The target is a STAS/SEC14 domain-containing protein from Erythrobacteraceae, possibly a single domain of a longer chain. The site spans helical surfaces and neighbouring loops, with a mix of acidic, basic and nonpolar side chains.

Target sequence: MAITDRIVSARLNEEHGELHYRCGGLWDEHSIDELFDCLNRASEPLVRARKPIYALGDFTTAMPQVRATAEKIGAHLRNAKEFGLERMAIYGAPILMRMQYKRFAPDVNVEFFDTKGQALNWLREGR

Starting antibody Fv: VH: QVQLQQSGAELVRPGTSVKISCKASGYPFTRLTIGWVKQRPGHGLEWIGDINAKNGRTNYNEKFKGKATLTADTSSSTAYMQLSSLTSEDSAVYFCATRNYLGDYWGQGTTLTVSS VL: DIQMTQSSSSFSVSLGDRTTITCKASEDISKYLAWFQQKPGNAPRLLISGTSFLDTGVPSRFSGSGSGKDYTLSITSLQTEDVATYYCQQHAGSSSTFGGGTKLEIK

In silico complex, binder last:
């Protein structure tokens, strides 16, 4: 599997209000809509129920995106906040990817961790 | 349910400054992004900017850079908009607004009249 | 900043009719578009977000559609309470902008 191969999968734990997703590879301004569609479909039951969304992102295969794509990701996250995204815990992301998120999605409650366990602990803190 | 309560009407002279407040309740203030909107009679709605109540980060409409300054005070759960160098063009109703997964919430509006 | 244009400033429509309100963006806004209703003396009320997602309590006779730069709000079976001014708003950029508004009036 090439590092640039696009990977997206998502599932929802409705009982805990958690969206668990994995993404990776290199996207462009058009193909990134497939990633957004996947996340939006998985989270739709919570959005319709007016429930908060707590997201866990597996970024172990993620890579930095070109500026135009990173800007679209930022816009998606800002809109996801309006539809109930309360926290996003991301693990395994390369440092440049973390920097992109700070630049293009600074208003979203996103934190980065080295491990899944650390991410889950933070995501569930005070719940 | 977020509730937004704005400060009262202001009558001010040209060349002065005014500070309008927007107090939030019913939801954690630091989770809100507070937007500000201007409405003059016959001119529709104009987005001024917004502020992230957690970290104080702002976004401004270019038209209002230098005119409006947005701040937030977490200890009082209050967002502020300061308008400087006031002219008659600044006479309007000003709204604060926020949105979360439960709904869309607007303050009652603050009427500003700039008159010599 | 992204410019939002509502080409019609007012419409006169008959009760029970279908009407559409259009909104055009100066650049692709990727469906990050909301519609608001405002009646005199009140704050705006959100009707639709994300181009087509109806807000809680909004009657199903309201619907939204569009992509890229071109978006529409549709009202079927117009009612007297729908007399208002309608604004679009984009959320695609770091700043937001409203359209100029479209006033609906009854013939």
């Amino acid at each position: 599997m090439a590092i640039t191969d696009r990977i997206v999968s998502a599932r929802l734990n409705e009982e805990h209000g958690e969206l668990h997703y994995r993404c990776g590879g290199l996207w462009d301004e058009h193909s990134i809509d497939e990633l957004f569609d996947c996340l939006n479909r998985a989270s739709e039951p919570l959005v319709r129920a007016r429930k908060p969304i707590y997201a866990l992102g597996d970024f172990t295969t993620a890579m930095p995106q070109v500026r135009a794509t990173a800007e679209k990701i930022g816009a998606h996250l800002r809109n996801a906040k309006e539809f109930g995204l309360e926290r996003m815990a991301i693990y395994g992301a390369p440092i440049l990817m973390r920097m992109q998120y700070k630049r293009f999605a600074p208003d979203v409650n996103v934190e980065f961790f080295d491990t899944k366990g650390q991410a889950l602990n933070w995501l569930r803190e005070g719940r | 349910q977020v509730q937004l309560q704005q400060s009262g009407a202001e009558l001010v002279r040209p060349g002065t400054s005014v500070k309008i407040s927007c107090k939030a309740s019913g939801y954690p203030f630091t989770r809100l992004t507070i937007g500000w909107v201007k409405q003059r009679p016959g001119h529709g709605l104009e987005w001024i900017g917004d502020i992230n109540a957690k970290n104080g980060r702002t976004n401004y409409n270019e038209k209002f850079k230098g005119k409006a300054t947005l701040t937030a005070d977490t200890s009082s759960s209050t967002a502020y908009m300061q308008l400087s160098s006031l002219t008659s063009e600044d006479s309007a109703v000003y709204f604060c607004a926020t949105r979360n997964y439960l709904g869309d919430y607007w303050g009652q509006g603050t009427t500003l009249t700039v008159s010599s | 900043d992204i410019q939002m244009t509502q080409s019609s400033s007012s419409f006169s429509v008959s009760l029970g009719d279908r009407t559409t309100i259009t909104c055009k963006a100066s650049e692709d806004i990727s469906k990050y578009l909301a519609w608001f209703q405002q009646k005199p003396g009140n704050a705006p009320r959100l009707l639709i977000s994300g181009t087509s997602f109806l807000d809680t309590g909004v009657p199903s006779r309201f619907s939204g559609s569009g992509s890229g730069k071109d978006y529409t709000l549709s009202i079927t079976s117009l009612q007297t309470e729908d007399v208002a001014t309608y604004y679009c708003q984009q959320h695609a950029g770091s700043s937001s902008t409203f359209g100029g508004g479209t006033k609906l009036e009854i013939k």

Heavy-chain residues carry the prefix H:, light-chain residues L:, and target residues none. Numbering runs sequentially along each chain, not by an antibody scheme. All structures and binding changes here are computed predictions, not laboratory measurements. Each variant is built on and compared with the current lead, initially the starting design.

## L:Y32S

L:Y32, in CDR-L1, rests against H76 and N79 on a target helix. What happens when it shrinks to serine?

Result: Predicted binding is reduced. The variant has no reliable modelled pose, and serine is probably too short to cover this surface.

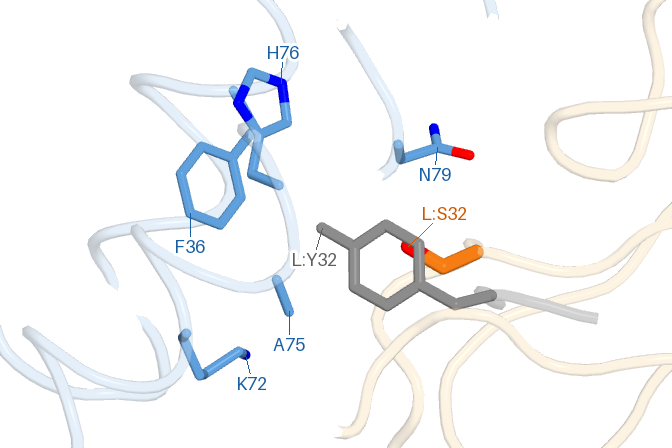
L:Y32S near F36, K72, A75, H76 and N79; close-ups show the old side chain in gray, the new one in orange and target residues in blue. In every panel, a dashed line is a polar contact in that particular model; the discussion ignores those that don't recur across predictions.

## L:Y32V

Can valine, a branched nonpolar residue, take over the same tyrosine's packing against H76 and N79?

Result: This is a predicted loss, again without a dependable pose. Greasiness alone seems no substitute for the ring's reach and flat face.

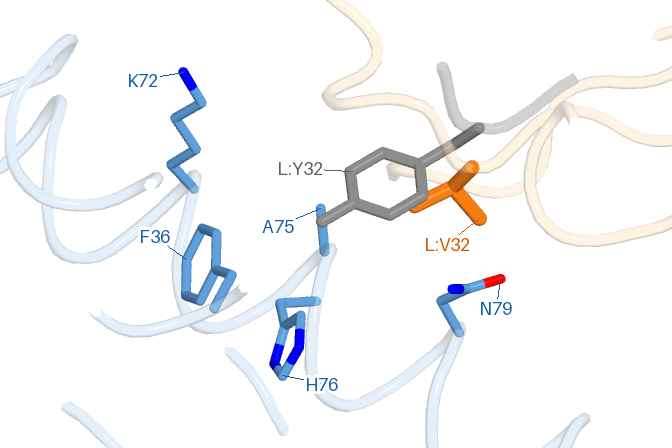
L:Y32V beside target F36, K72, A75, H76 and N79.

## H:R57Q + L:G93K

H:R57 in CDR-H2 lies against P106 and forms a salt bridge with D107, while L:G93 in CDR-L3 only grazes R78. How do glutamine and lysine fare in their places?

Result: The modelled interaction gets weaker, and the pose is uncertain. Removing the salt bridge or placing lysine near R78 could each be responsible.

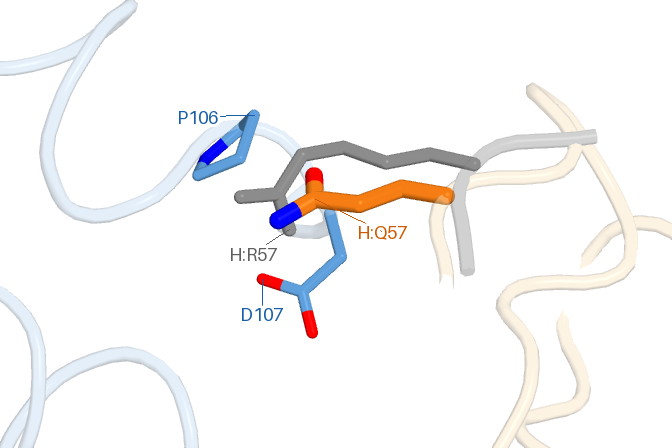
H:R57Q with target P106 and D107.

## L:G93Y

What does a large aromatic residue do at L:G93, on the fringe of R78?

Result: Predicted binding is essentially unchanged, so glycine stays. The variant makes a backbone hydrogen bond with R78, but the ring appears to add little.

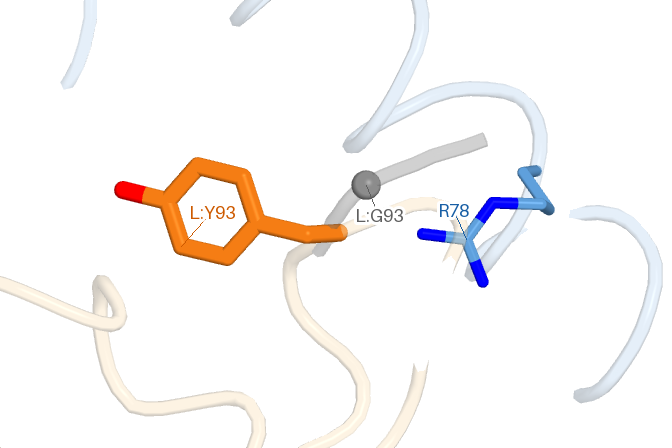
L:G93Y next to target R78.

## H:Y101I

H:Y101 in CDR-H3 nestles against R50, K51, P52 and G84, and makes a backbone hydrogen bond with R50. How does isoleucine suit these loops?

Result: The mutation is predicted to impair binding, and no trustworthy pose emerges. A shorter, branched side chain with no polar tip may fit them poorly.

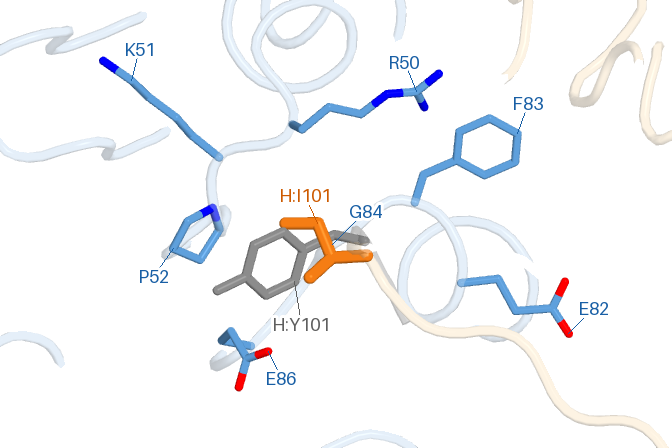
H:Y101I among target R50, K51, P52, E82, F83, G84 and E86.

## H:Y101R

How does a long, positively charged arginine compare with that tyrosine against R50, K51, P52 and G84?

Result: Predicted binding is greatly improved, and this variant becomes the current lead. H:R101 hydrogen-bonds to the backbone of R50, packs against P52 and G84, and pairs backbone to backbone with E82. Elsewhere, L:L54 gains a backbone hydrogen bond with R50 and L:H91 bonds to N79, while the H:Y27 bond to E86 and L:Y32 packing on H76 disappear. Arginine plausibly offers both a long stem for packing and a tip that can reach backbone oxygen.

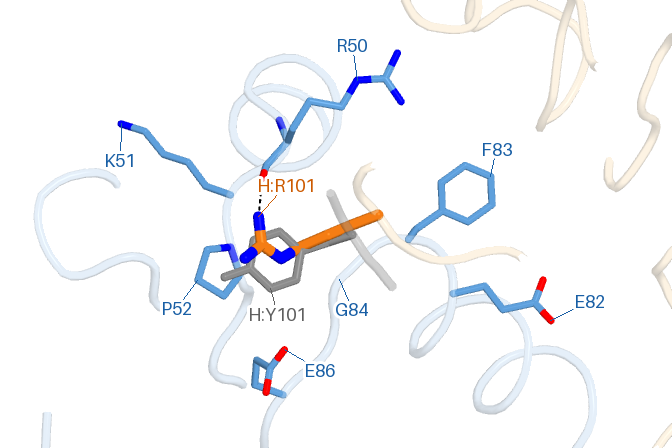
H:Y101R among target R50, K51, P52, E82, F83, G84 and E86.

## L:Y32R

In the current lead, L:Y32 hydrogen-bonds to H76 and leans on N79. What does arginine do here?

Result: The predicted loss is large. Arginine keeps both interactions, so the contacts do not explain it. Together with serine and valine, it suggests that this spot prefers an uncharged ring.

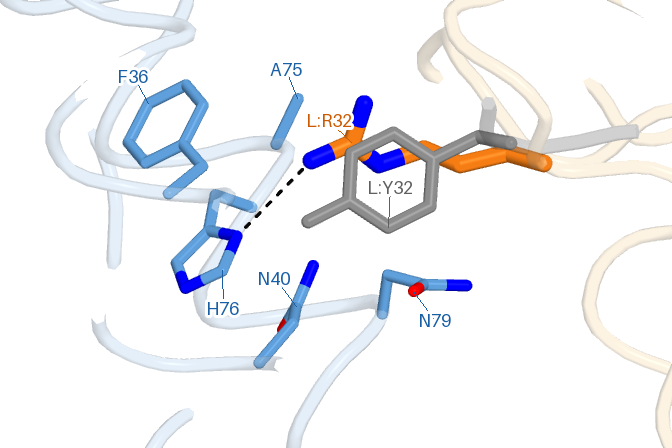
L:Y32R beside target F36, N40, A75, H76 and N79.

## L:S30K

L:S30 in CDR-L1 hydrogen-bonds to both D33 and K72. How does lysine fare between these opposite charges?

Result: Predicted binding is reduced. Lysine packs against D33 and forms a salt bridge with it, but also comes close to K72. That repulsion may outweigh the new pairing.

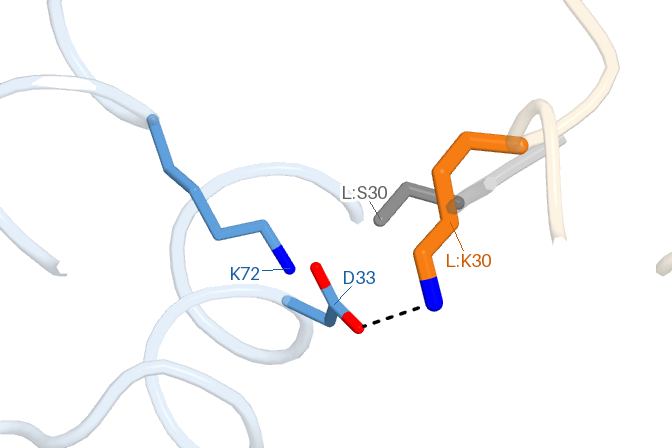
L:S30K with target D33 and K72.

## H:N100K

H:N100 in CDR-H3 makes only glancing contact with the acidic E82. What follows from putting lysine there?

Result: The modelled interaction gets much weaker, with no credible pose. The asparagine's sparse contacts do not explain this; it may help shape the loop that presents H:R101.

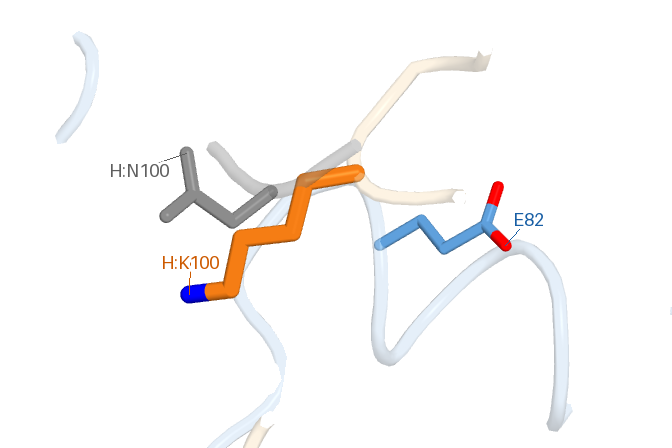
H:N100K near target E82, with the variant laid onto the earlier design's pose.

## H:R31Y

H:R31 in CDR-H1 starts out paired with E86, but in the current lead it merely brushes K81. What is the effect of tyrosine?

Result: It is predicted to impair binding. The tyrosine finds no lasting target contact, and L:H91 loses a hydrogen bond to N79, although H:R101 gains a salt bridge with E86 and L:Y32 packs on H76 again. A positive residue may suit this position even without a fixed partner.

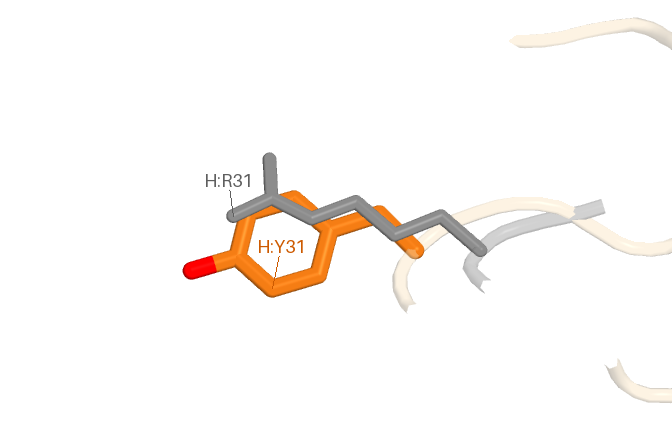
H:R31Y, with no target residue close enough to be drawn.

## H:N52S + L:L54F

H:N52 in CDR-H2 touches and hydrogen-bonds to D107, and L:L54 in CDR-L2 makes a backbone hydrogen bond with R50. What do serine and phenylalanine change?

Result: Predicted binding is about the same, and neither mutation is kept. Both hydrogen bonds survive, which may explain the tolerance, though H:R57 loses its salt bridge with D107.

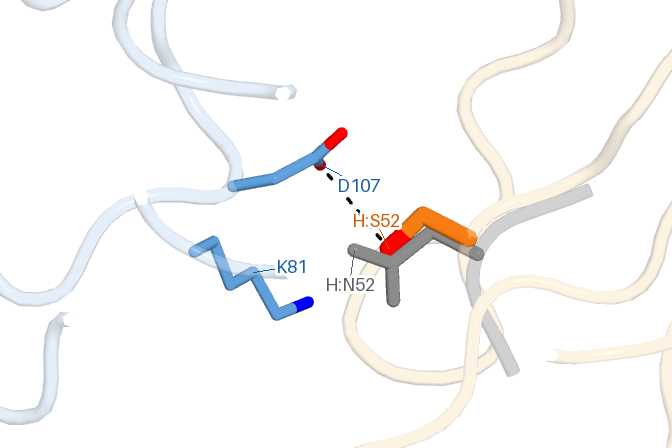
H:N52S with target K81 and D107.

## H:R31E + H:R101S

H:R31 skims K81, while H:R101 engages R50, P52, E82 and G84. What happens with glutamate at the first and serine at the second?

Result: A large predicted loss follows, and the pose cannot be trusted. Serine probably cannot span the loops, and glutamate may be repelled by E86, but the two effects cannot be separated.

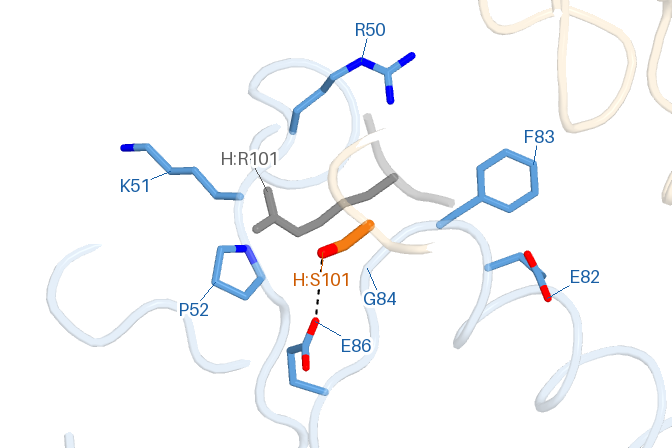
H:R101S among target R50, K51, P52, E82, F83, G84 and E86.

## L:G50Y

L:G50 in CDR-L2 has only the faintest contact with F83. How does tyrosine fare there?

Result: The modelled interaction gets stronger, making this the current lead. L:Y50 packs against N40 and F83 and hydrogen-bonds to D37, apparently filling space that glycine leaves empty. L:K31 gains a salt bridge with D37, and H:L102 and L:T56 add contacts with R50. Losses include L:S49 packing on F83 and the H:R101 backbone bond with E82.

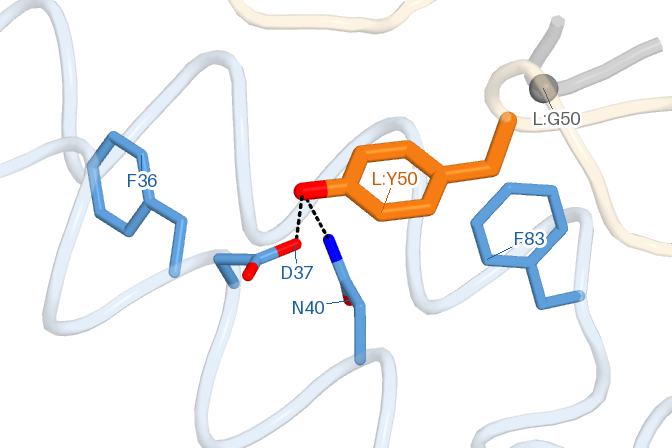
L:G50Y with target F36, D37, N40 and F83.

## L:K31Y

L:K31 in CDR-L1 now forms a salt bridge with D37. What if it becomes tyrosine?

Result: Predicted binding is effectively unchanged, so lysine remains. The ring rests on D37, and L:Y50 and L:S52 pick up contacts with R41. These may offset the lost salt bridge and a lost bond between L:S30 and K72.

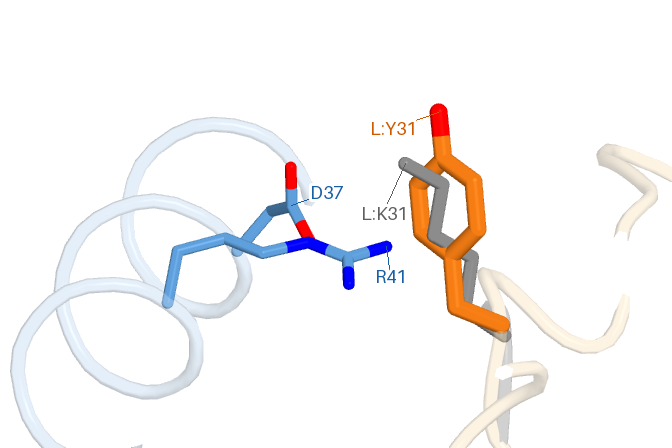
L:K31Y with target D37 and R41.

## L:S30E

L:S30 still bonds to D33 and K72. How does a negative charge fare between them?

Result: Predicted binding is sharply reduced. The antibody adopts a different pose, with the glutamate packing against R11 and forming a salt bridge to it. Since lysine is also a predicted loss, either charge probably clashes with one of serine's two partners.

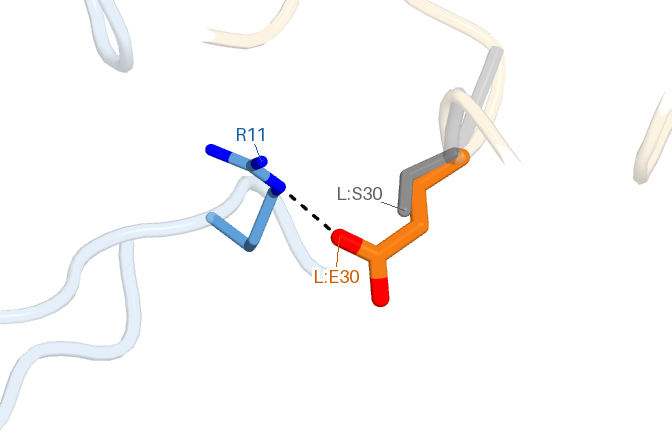
L:S30E with target R11, the earlier binder laid onto the variant's pose.

## L:F53R + L:H91S

L:F53 in CDR-L2 lies against N40, E44 and V47, and L:H91 in CDR-L3 hydrogen-bonds to N79, partly through backbone. What do arginine and serine bring?

Result: The pair is a predicted gain and becomes the current lead. L:R53 forms a salt bridge with E44 while still touching V47, and L:S91 preserves the bonds to N79. H:R101 regains its backbone bond with E82 and L:S30 packs on F36, while L:D55 loses its salt bridge with R50. The E44 pairing is a plausible cause, but neither mutation is tested alone.

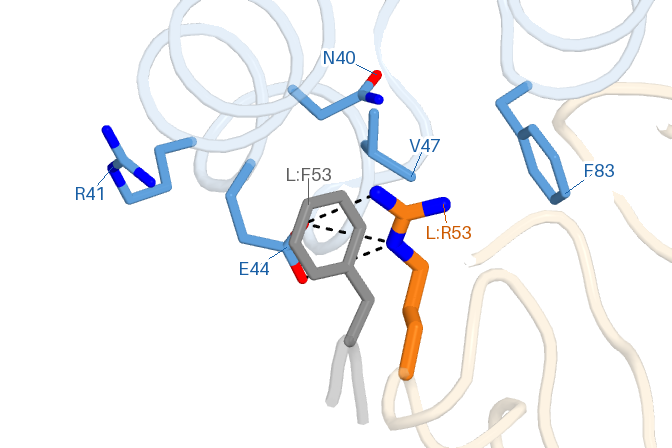
L:F53R with target N40, R41, E44, V47 and F83.

## What the target wants

The best design overall carries H:Y101R + L:G50Y + L:F53R + L:H91S. Its predicted binding is greatly improved over the start, and its interface is modelled with confidence.

Final sequence: VH: QVQLQQSGAELVRPGTSVKISCKASGYPFTRLTIGWVKQRPGHGLEWIGDINAKNGRTNYNEKFKGKATLTADTSSSTAYMQLSSLTSEDSAVYFCATRNRLGDYWGQGTTLTVSS VL: DIQMTQSSSSFSVSLGDRTTITCKASEDISKYLAWFQQKPGNAPRLLISYTSRLDTGVPSRFSGSGSGKDYTLSITSLQTEDVATYYCQQSAGSSSTFGGGTKLEIK

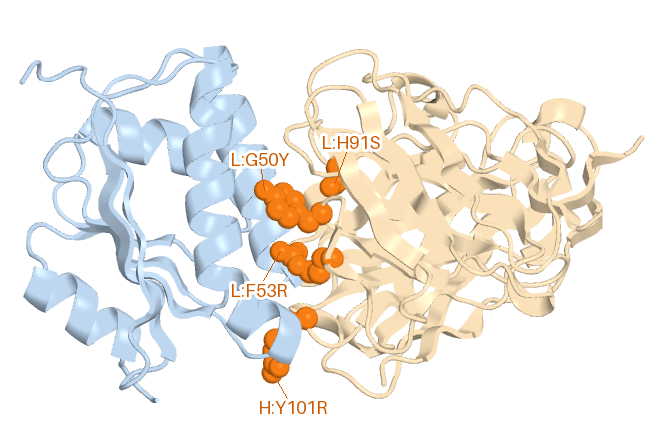
The final complex, with the target in pale blue, the binder in pale orange and side chains that differ from the start as orange spheres.

The predictions favor arginine at H:101, reaching across the R50, P52 and G84 loops, with H:N100 retained beside it. On the helices they favor tyrosines, at L:32 against H76 and N79 and at L:50 against N40, plus a small neutral serine at L:30 between D33 and K72. Arginine at L:53 and serine at L:91 are favored as a pair.

In the final model, positive side chains meet the target's acids: H:R31 with E86, H:R57 with D107, H:R99 with E82, L:K31 with D37 and L:R53 with E44. Not every salt bridge appears essential, since L:31 tolerates tyrosine, as does L:93 at the edge.

Nor does a nearby acid guarantee a predicted gain from added charge. The predictions argue against either charge at L:30, lysine at H:100, isoleucine at H:101, tyrosine at H:31, and trading the L:Y32 ring for a small or positive side chain.